# Helical minibinder variants against a DUF1871 family protein

The binder covered a surface of the target, a DUF1871 family protein from Actinomycetes, made up of a largely hydrophobic loop, several acidic side chains and a neighbouring aromatic patch. All structures and binding outcomes reported here were predicted by computer, and none was measured experimentally.

Target sequence: MDAADPEDDLRRLLNEWDPIGVADLVQDEYDCLITPLLDRLKREAGRTELREFLSHELTDHFGLDHPYDVDGMADRLTVWWTSTHPQI

Starting design, a minibinder of 63 residues: SFFDLSYPETDEALLAEIERLIRETVAKREAAKGSEEGARTYRAMARELYYYYRQTKARIAAQ

Backbone model:
């Protein structure tokens, strides 16, 4: 399985989520979200903060008008981070 | 508006043209990342194409 490279794992999760529907054409379109999300996950931001960040970026940065599974994605990010970032 | 997409005759032809323009626009955005104004312009162009892409895919899926 992949070595513990959180940026590659996060890119994969973002491309699976693919709220715009372009991941097959533009595999790095969501890379701009990687650093901000990792920063939040490292400081243990809660599900609500992650959801609000994703919602803001979809509307402000990507120009989408409607909610796009941001609650589900916030959950997946939290589960992923917890499972790959065991208790230190 | 950055694009006039009135010329494709079918939704399938329109989708193919949008995909081509997306690839071209993303390549130009990468080439322009040393210029803040260029990068901003190509991001706006991509957002417009993504809007048309989603509309066109939804129309095709509704058939």
């Amino acid at each position: 399985m992949d070595a513990a490279d959180p940026e590659d794992d996060l890119r994969r999760l973002l491309n699976e989520w693919d709220p715009i529907g372009v991941a097959d054409l533009v595999q790095d379109e969501y890379d701009c979200l990687i650093t901000p999300l990792l920063d939040r996950l490292k400081r243990e931001a809660g599900r609500t903060e992650l959801r609000e960040f994703l919602s803001h970026e979809l509307t402000d940065h990507f120009g989408l008008d409607h909610p796009y599974d941001v609650d589900g994605m916030a959950d997946r990010l939290t589960v992923w981070w917890t499972s790959t970032h065991p208790q230190i | 508006s950055f694009f006039d997409l009135s010329y494709p005759e079918t939704d399938e032809a329109l989708l193919a043209e949008i995909e081509r323009l997306i690839r071209e626009t993303v390549a130009k955005r990468e080439a322009a990342k040393g210029s803040e104004e260029g990068a901003r312009t190509y991001r706006a162009m991509a957002r417009e194409l993504y809007y048309y892409y989603r509309q066109t895919k939804a129309r095709i899926a509704a058939q």

The target loop presented Ile20, Val22, Leu25 and Val26, followed by the acidic Asp28 and Glu29, while His61 and Phe62 formed the aromatic patch. The starting design met this surface with Glu19, Val26 and Arg29 on its first helix and Arg43, Arg47, Tyr50, Tyr53 and Arg54 on its second. Each trial made one edit to the binder and was compared with the parent, the best design up to that point.

Trial 1. Lysine in place of Glu19, on the first helix, left predicted binding about the same, and the parent was kept. Both side chains lay against target Leu25, suggesting that their aliphatic stems mattered more than their charges. Elsewhere, binder Arg47, Tyr53 and Lys57 gained hydrogen bonds to the target and Arg43 lost its bond to target His61, with no net benefit.

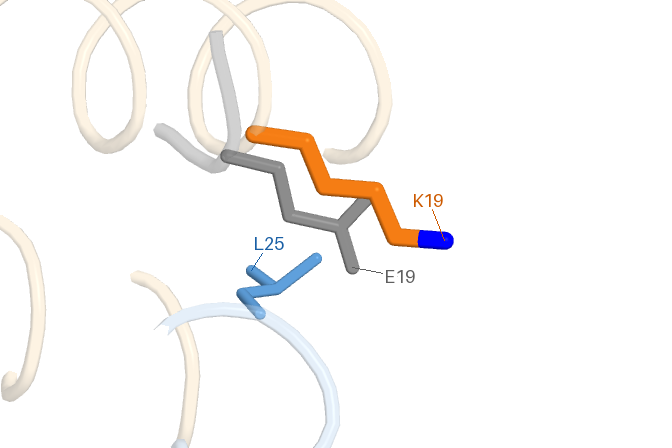
Lysine (new side chain, orange) in place of Glu19 (old side chain, gray), with target Leu25 (blue). Dashes in these pictures mark polar contacts in a single prediction; the description keeps to bonds found in a majority of the models.

Trial 2. Methionine in place of Arg47, on the second helix, was neither favored nor disfavored by the calculation and was not retained. Arginine had rested on target Phe62 and Gly63, whereas methionine touched only Phe62. Neither the positive charge nor the Gly63 contact appeared essential.

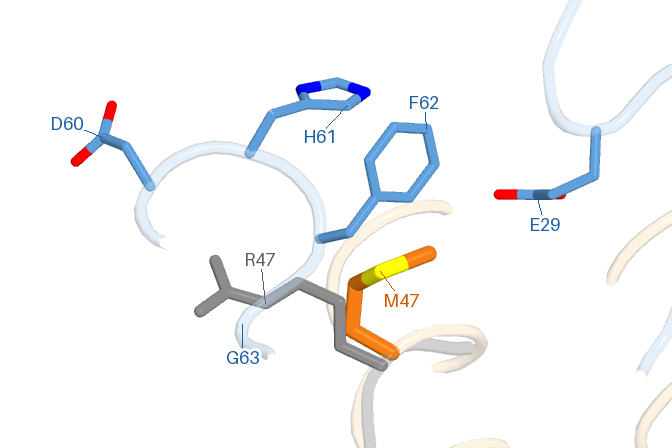
Methionine in place of Arg47, with target His61, Phe62 and Gly63.

Trial 3. With leucine in place of Ile18, the design matched the parent in silico and did not replace it. Neither residue made a persistent contact with the target from this first-helix position, consistent with a neutral exchange of similar hydrophobic side chains.

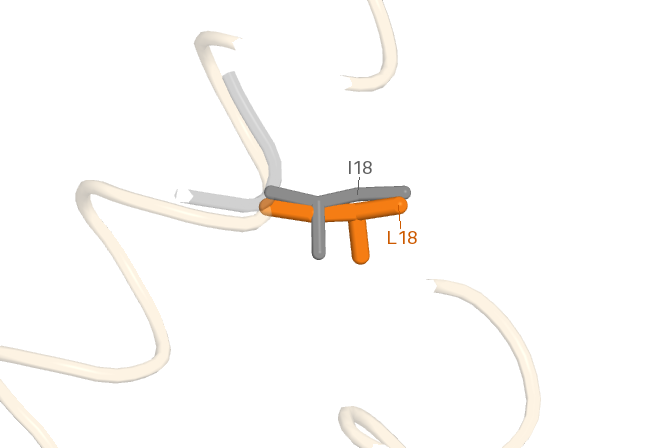
Leucine in place of Ile18, with no target residue near enough to show.

Trial 4. Valine in place of Tyr50 gave a poorer predicted binder and was dropped. From the second helix, tyrosine had contacted target Ile20, Val22 and Glu29 and formed a hydrogen bond to Glu29. The variant could not be placed on the target with confidence. A short, branched side chain probably could not span the gap between the hydrophobic loop and the glutamate.

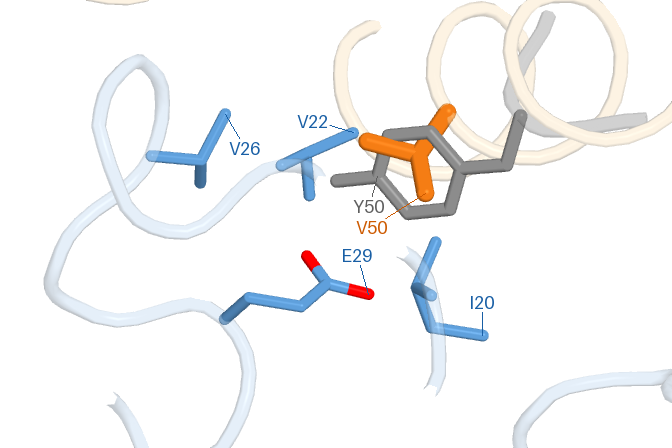
Valine in place of Tyr50, with target Ile20, Val22, Val26 and Glu29.

Trial 5. Glutamate in place of Arg23 made no appreciable difference to predicted binding, so the parent stood. Both residues only grazed target Leu25 from the first helix. Reversing the charge presumably offered nothing to this nonpolar neighbour.

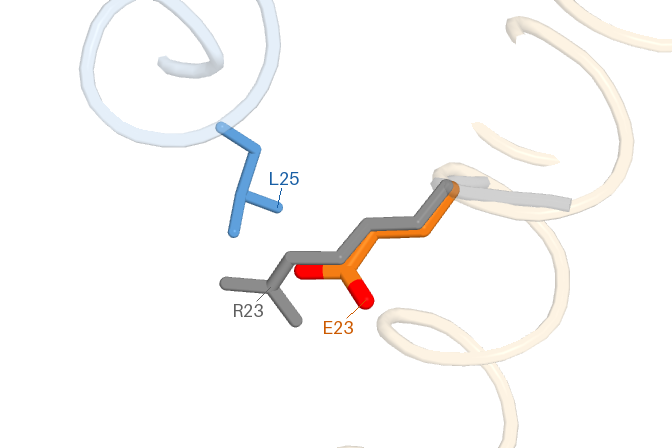
Glutamate in place of Arg23, with target Leu25.

Trial 6. Tryptophan in place of Tyr53 was predicted to destabilize the complex and was rejected. The tyrosine, on the second helix, had lain across target Val22 and Leu25. No reliable binding arrangement emerged for the variant, so a poor fit of the larger ring against the loop remained only a possible explanation.

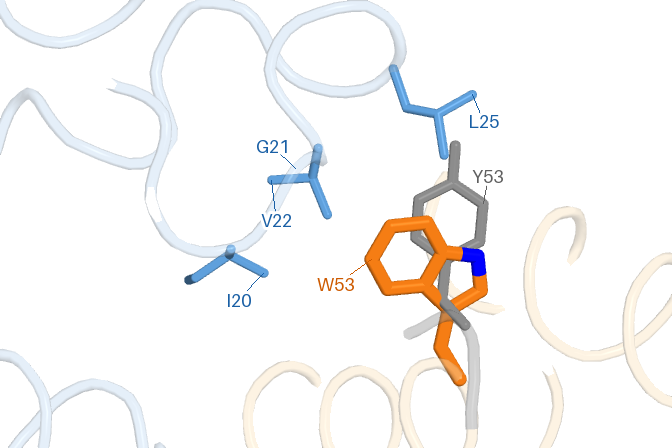
Tryptophan in place of Tyr53, with target Ile20, Gly21, Val22 and Leu25.

Trial 7. Leucine in place of Ile22 underperformed in silico and was not kept. This first-helix isoleucine had made only glancing contact with target Leu25 and Val26, yet the variant's position on the target became uncertain. The contacts did not explain the loss, although altered branching may have disturbed local packing.

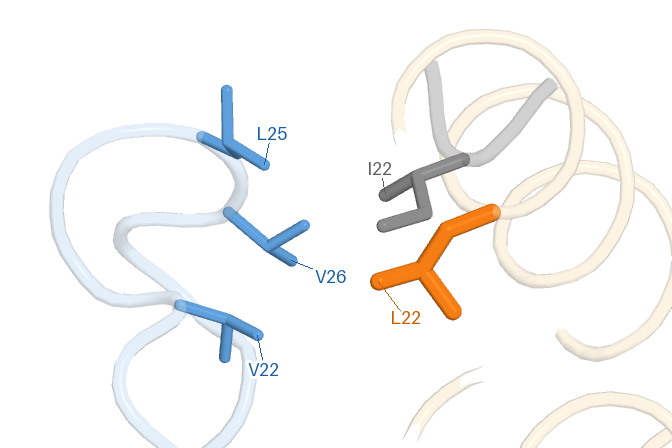
Leucine in place of Ile22, with target Val22, Leu25 and Val26.

Trial 8. Leucine in place of Arg23 was favored by the calculation, and the variant became the parent. Leucine settled against target Leu25, which arginine had scarcely reached. A nonpolar side chain probably suited that exposed leucine better than either charged residue had. Binder Lys57 also gained a hydrogen bond to the backbone of target Gly21, while binder Tyr53 lost contact with Leu25.

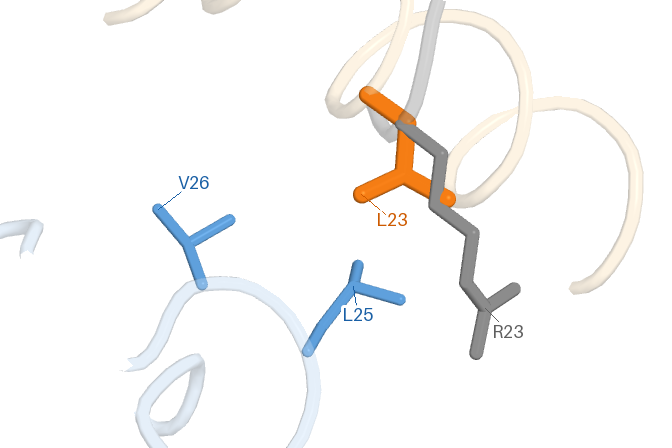
Leucine in place of Arg23, with target Leu25 and Val26.

Trial 9. Histidine in place of Tyr50 was predicted to stabilize the complex and was carried forward. Histidine preserved the packing against target Ile20, Val22 and Glu29 but lacked tyrosine's hydrogen bond to Glu29. Binder Arg43 now formed a salt bridge with that glutamate, and binder Arg29 switched from it to target Asp28. The smaller ring may have filled the site while allowing each arginine its own acidic partner.

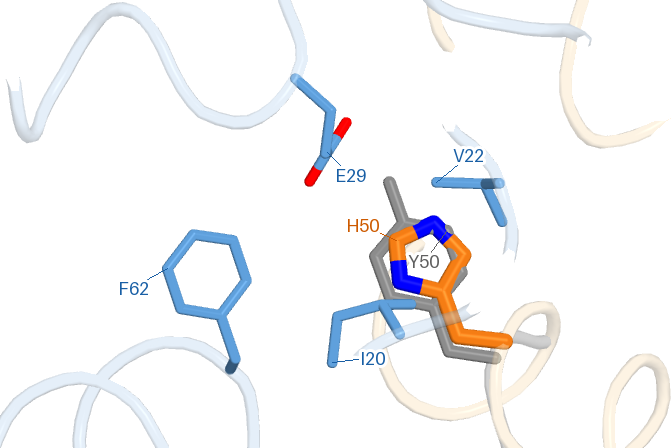
Histidine in place of Tyr50, with target Ile20, Val22, Glu29 and Phe62.

Trial 10. Asparagine in place of Arg47 produced a better predicted binder, which became the parent. In the preceding parent, arginine had hydrogen-bonded to the backbone of target Asp60 and His61 and touched Phe62 and Gly63. Asparagine kept only the His61 bond and the Phe62 contact. However, binder Arg43 gained packing against Phe62, and binder Arg54 a hydrogen bond to the backbone of target Ile20. A short polar residue may have held the backbone while leaving Arg43 more room, a combination the longer, nonpolar methionine could not offer.

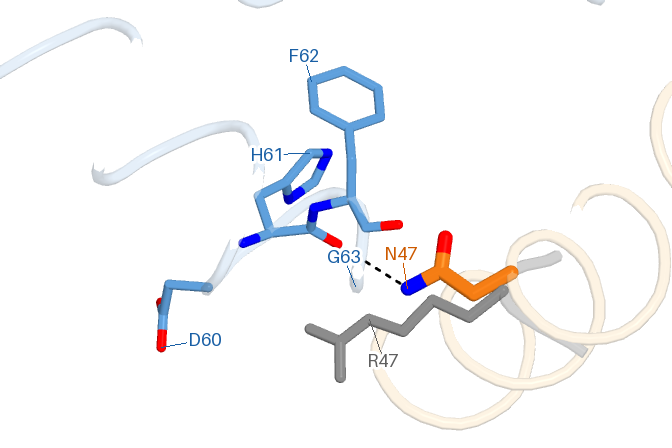
Asparagine in place of Arg47, with target Asp60, His61, Phe62 and Gly63.

Trial 11. Phenylalanine in place of Arg43 was strongly disfavored by the calculation and was discarded. From the second helix, arginine had paired with target Glu29 while lying against His61 and Phe62. Phenylalanine contacted only His61, and binder His50 also lost touch with Glu29. New contacts from binder Ile22 to target Leu25 and from binder Lys57 to target Asp24 did not compensate, suggesting that arginine's reach and charge were important.

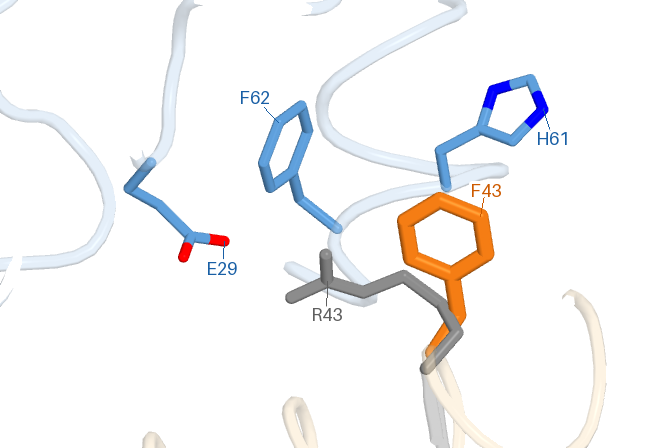
Phenylalanine in place of Arg43, with target Glu29, His61 and Phe62.

Trial 12. Leucine in place of Ile18, now in the updated parent, again left predicted binding essentially unchanged and was not adopted. The position still had no lasting contact with the target. Binder Ile22 came against target Leu25 and binder Lys57 bonded to the backbone of target Gly21, showing that added contacts need not improve a prediction.

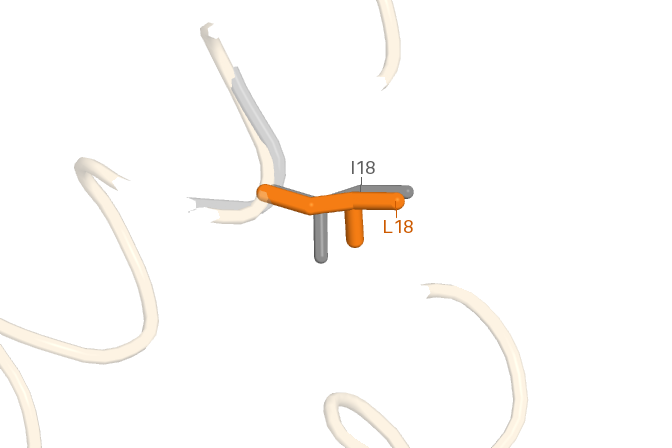
Leucine in place of Ile18, with no target residue within drawing range.

Trial 13. Histidine in place of Arg43 gave a poorer predicted binder, and arginine was retained. Histidine lay against target His61 and hydrogen-bonded to its side chain and backbone, but lost the Glu29 salt bridge and the Phe62 contact. Binder Arg29 returned from target Asp28 to Glu29, and binder Tyr53 lost contact with target Leu25. The polar contacts may explain why the penalty was smaller than with phenylalanine.

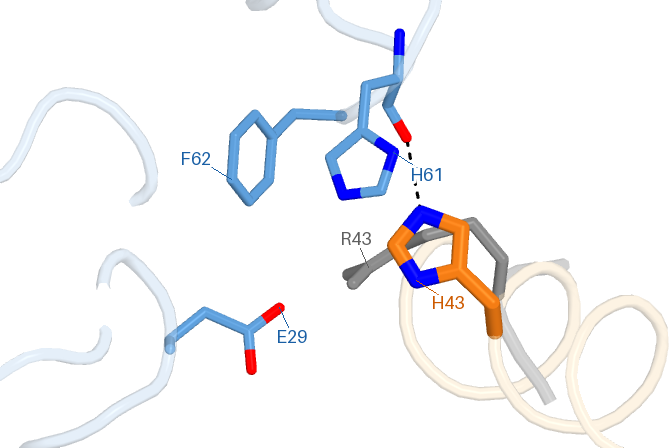
Histidine in place of Arg43, with target Glu29, His61 and Phe62.

Trial 14. Tyrosine in place of Glu19 was predicted to destabilize the complex severely and was rejected. Glutamate had leaned on target Leu25, whereas the variant had no well-defined binding mode. Because lysine had been tolerated in an earlier parent, the bulky ring was a likelier cause than the loss of negative charge.

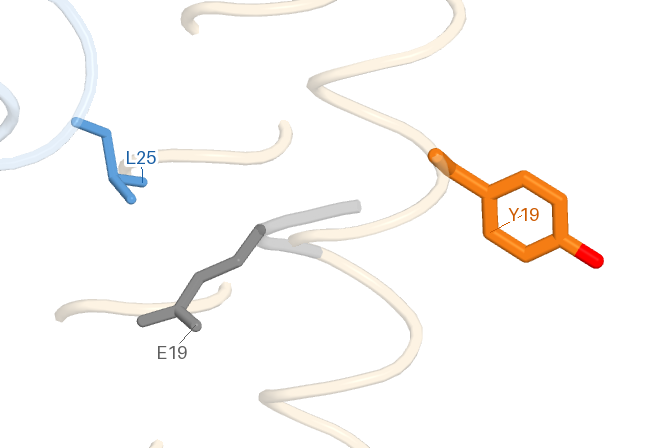
Tyrosine in place of Glu19, overlaid on the earlier design's pose, with target Leu25.

Trial 15. Isoleucine in place of Arg29 underperformed the parent by a wide margin in silico and was dropped. The first-helix arginine had formed a salt bridge with target Asp28, which a short nonpolar side chain cannot make. That loss was a plausible cause, although the variant's placement was too uncertain to define its contacts.

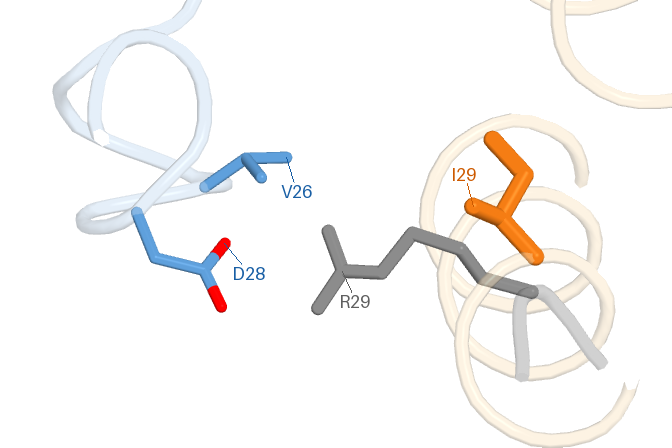
Isoleucine in place of Arg29, overlaid on the earlier design's pose, with target Val26 and Asp28.

Trial 16. Glutamine in place of Arg54 was about level with the parent in the calculation and was not carried forward. Like arginine, glutamine reached from the second helix to lie against target Ile20 and hydrogen-bond to its backbone. It added a backbone bond to target Pro19, while binder His50 lost contact with target Val22. Backbone hydrogen bonds need no charged partner, which probably explained the tolerance.

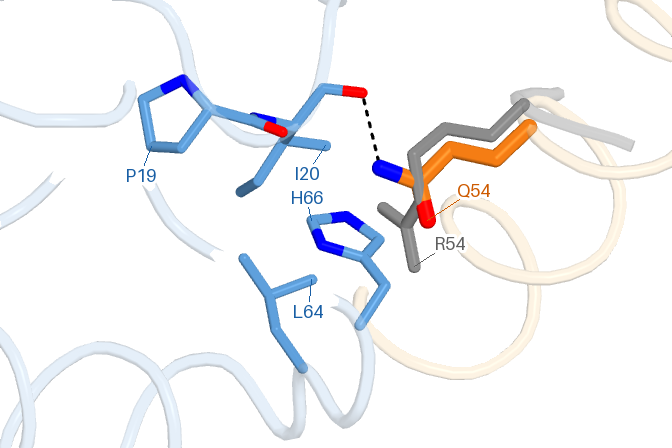
Glutamine in place of Arg54, with target Pro19, Ile20, Leu64 and His66.

Trial 17. Lysine in place of His50 gave a far poorer predicted binder, leaving the parent unchanged. Lysine formed a salt bridge with target Glu29 and still touched Ile20, but no longer Val22. Binder Arg43 lost both its Glu29 salt bridge and its Phe62 contact, and binder Arg54 lost its bond to the Ile20 backbone. Lysine appeared to compete with Arg43 for the glutamate while covering the loop less well than a ring.

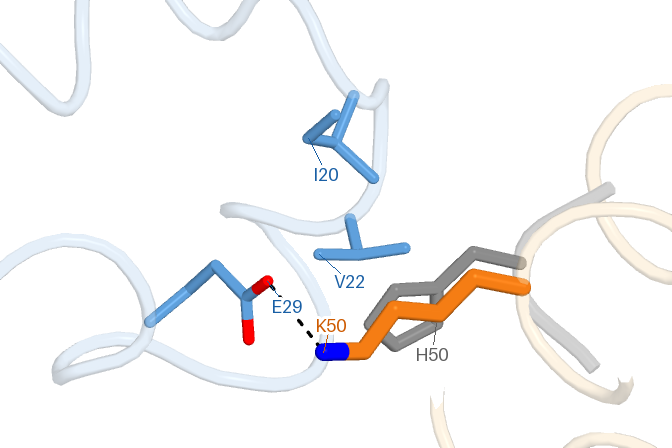
Lysine in place of His50, with target Ile20, Val22 and Glu29.

The best design overall came from trial 10 and carried leucine in place of Arg23, asparagine in place of Arg47 and histidine in place of Tyr50. It was a far better predicted binder than the starting design, and its interface was modelled with confidence.

Final design: SFFDLSYPETDEALLAEIERLILETVAKREAAKGSEEGARTYRAMANELHYYYRQTKARIAAQ

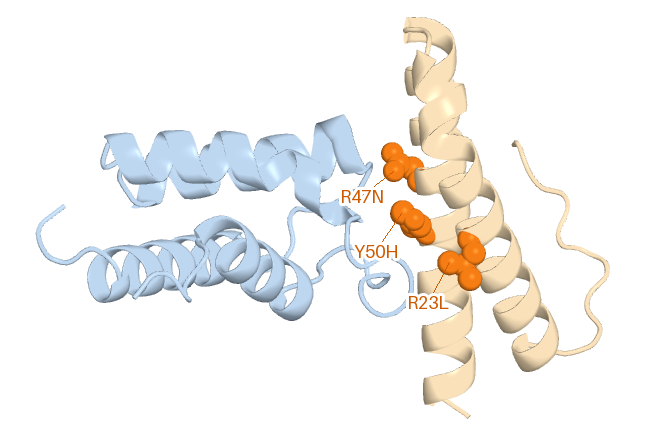
The whole final complex, with the target in pale blue, the binder in pale orange and side chains that differ from the start as orange spheres.

For this target, the predictions favored a binder that covered the hydrophobic loop and gave Asp28 and Glu29 separate positive partners. Binder Arg29 paired with target Asp28, and binder Arg43 paired with target Glu29 while resting on His61 and Phe62. At binder position 50, a ring against target Ile20, Val22 and Glu29 was preferred, with histidine ahead of tyrosine. Polar side chains able to bond to the target backbone suited two other binder positions: the short asparagine at 47, and either arginine or glutamine at 54.

Along the loop, the predictions favored tyrosine over tryptophan at binder position 53 and isoleucine over leucine at 22, and accepted a flexible residue of either charge at 19. Leucine was preferred to charged residues at 23, although its contact with target Leu25 was not among the steady contacts of the final model. Binder Val26 lay against target Val26 and was never varied. The changes to avoid, according to the calculation, were bulkier rings at 19 and 53, replacement of the arginines at 29 and 43 with uncharged residues, and either a small branched residue or a competing positive charge at 50.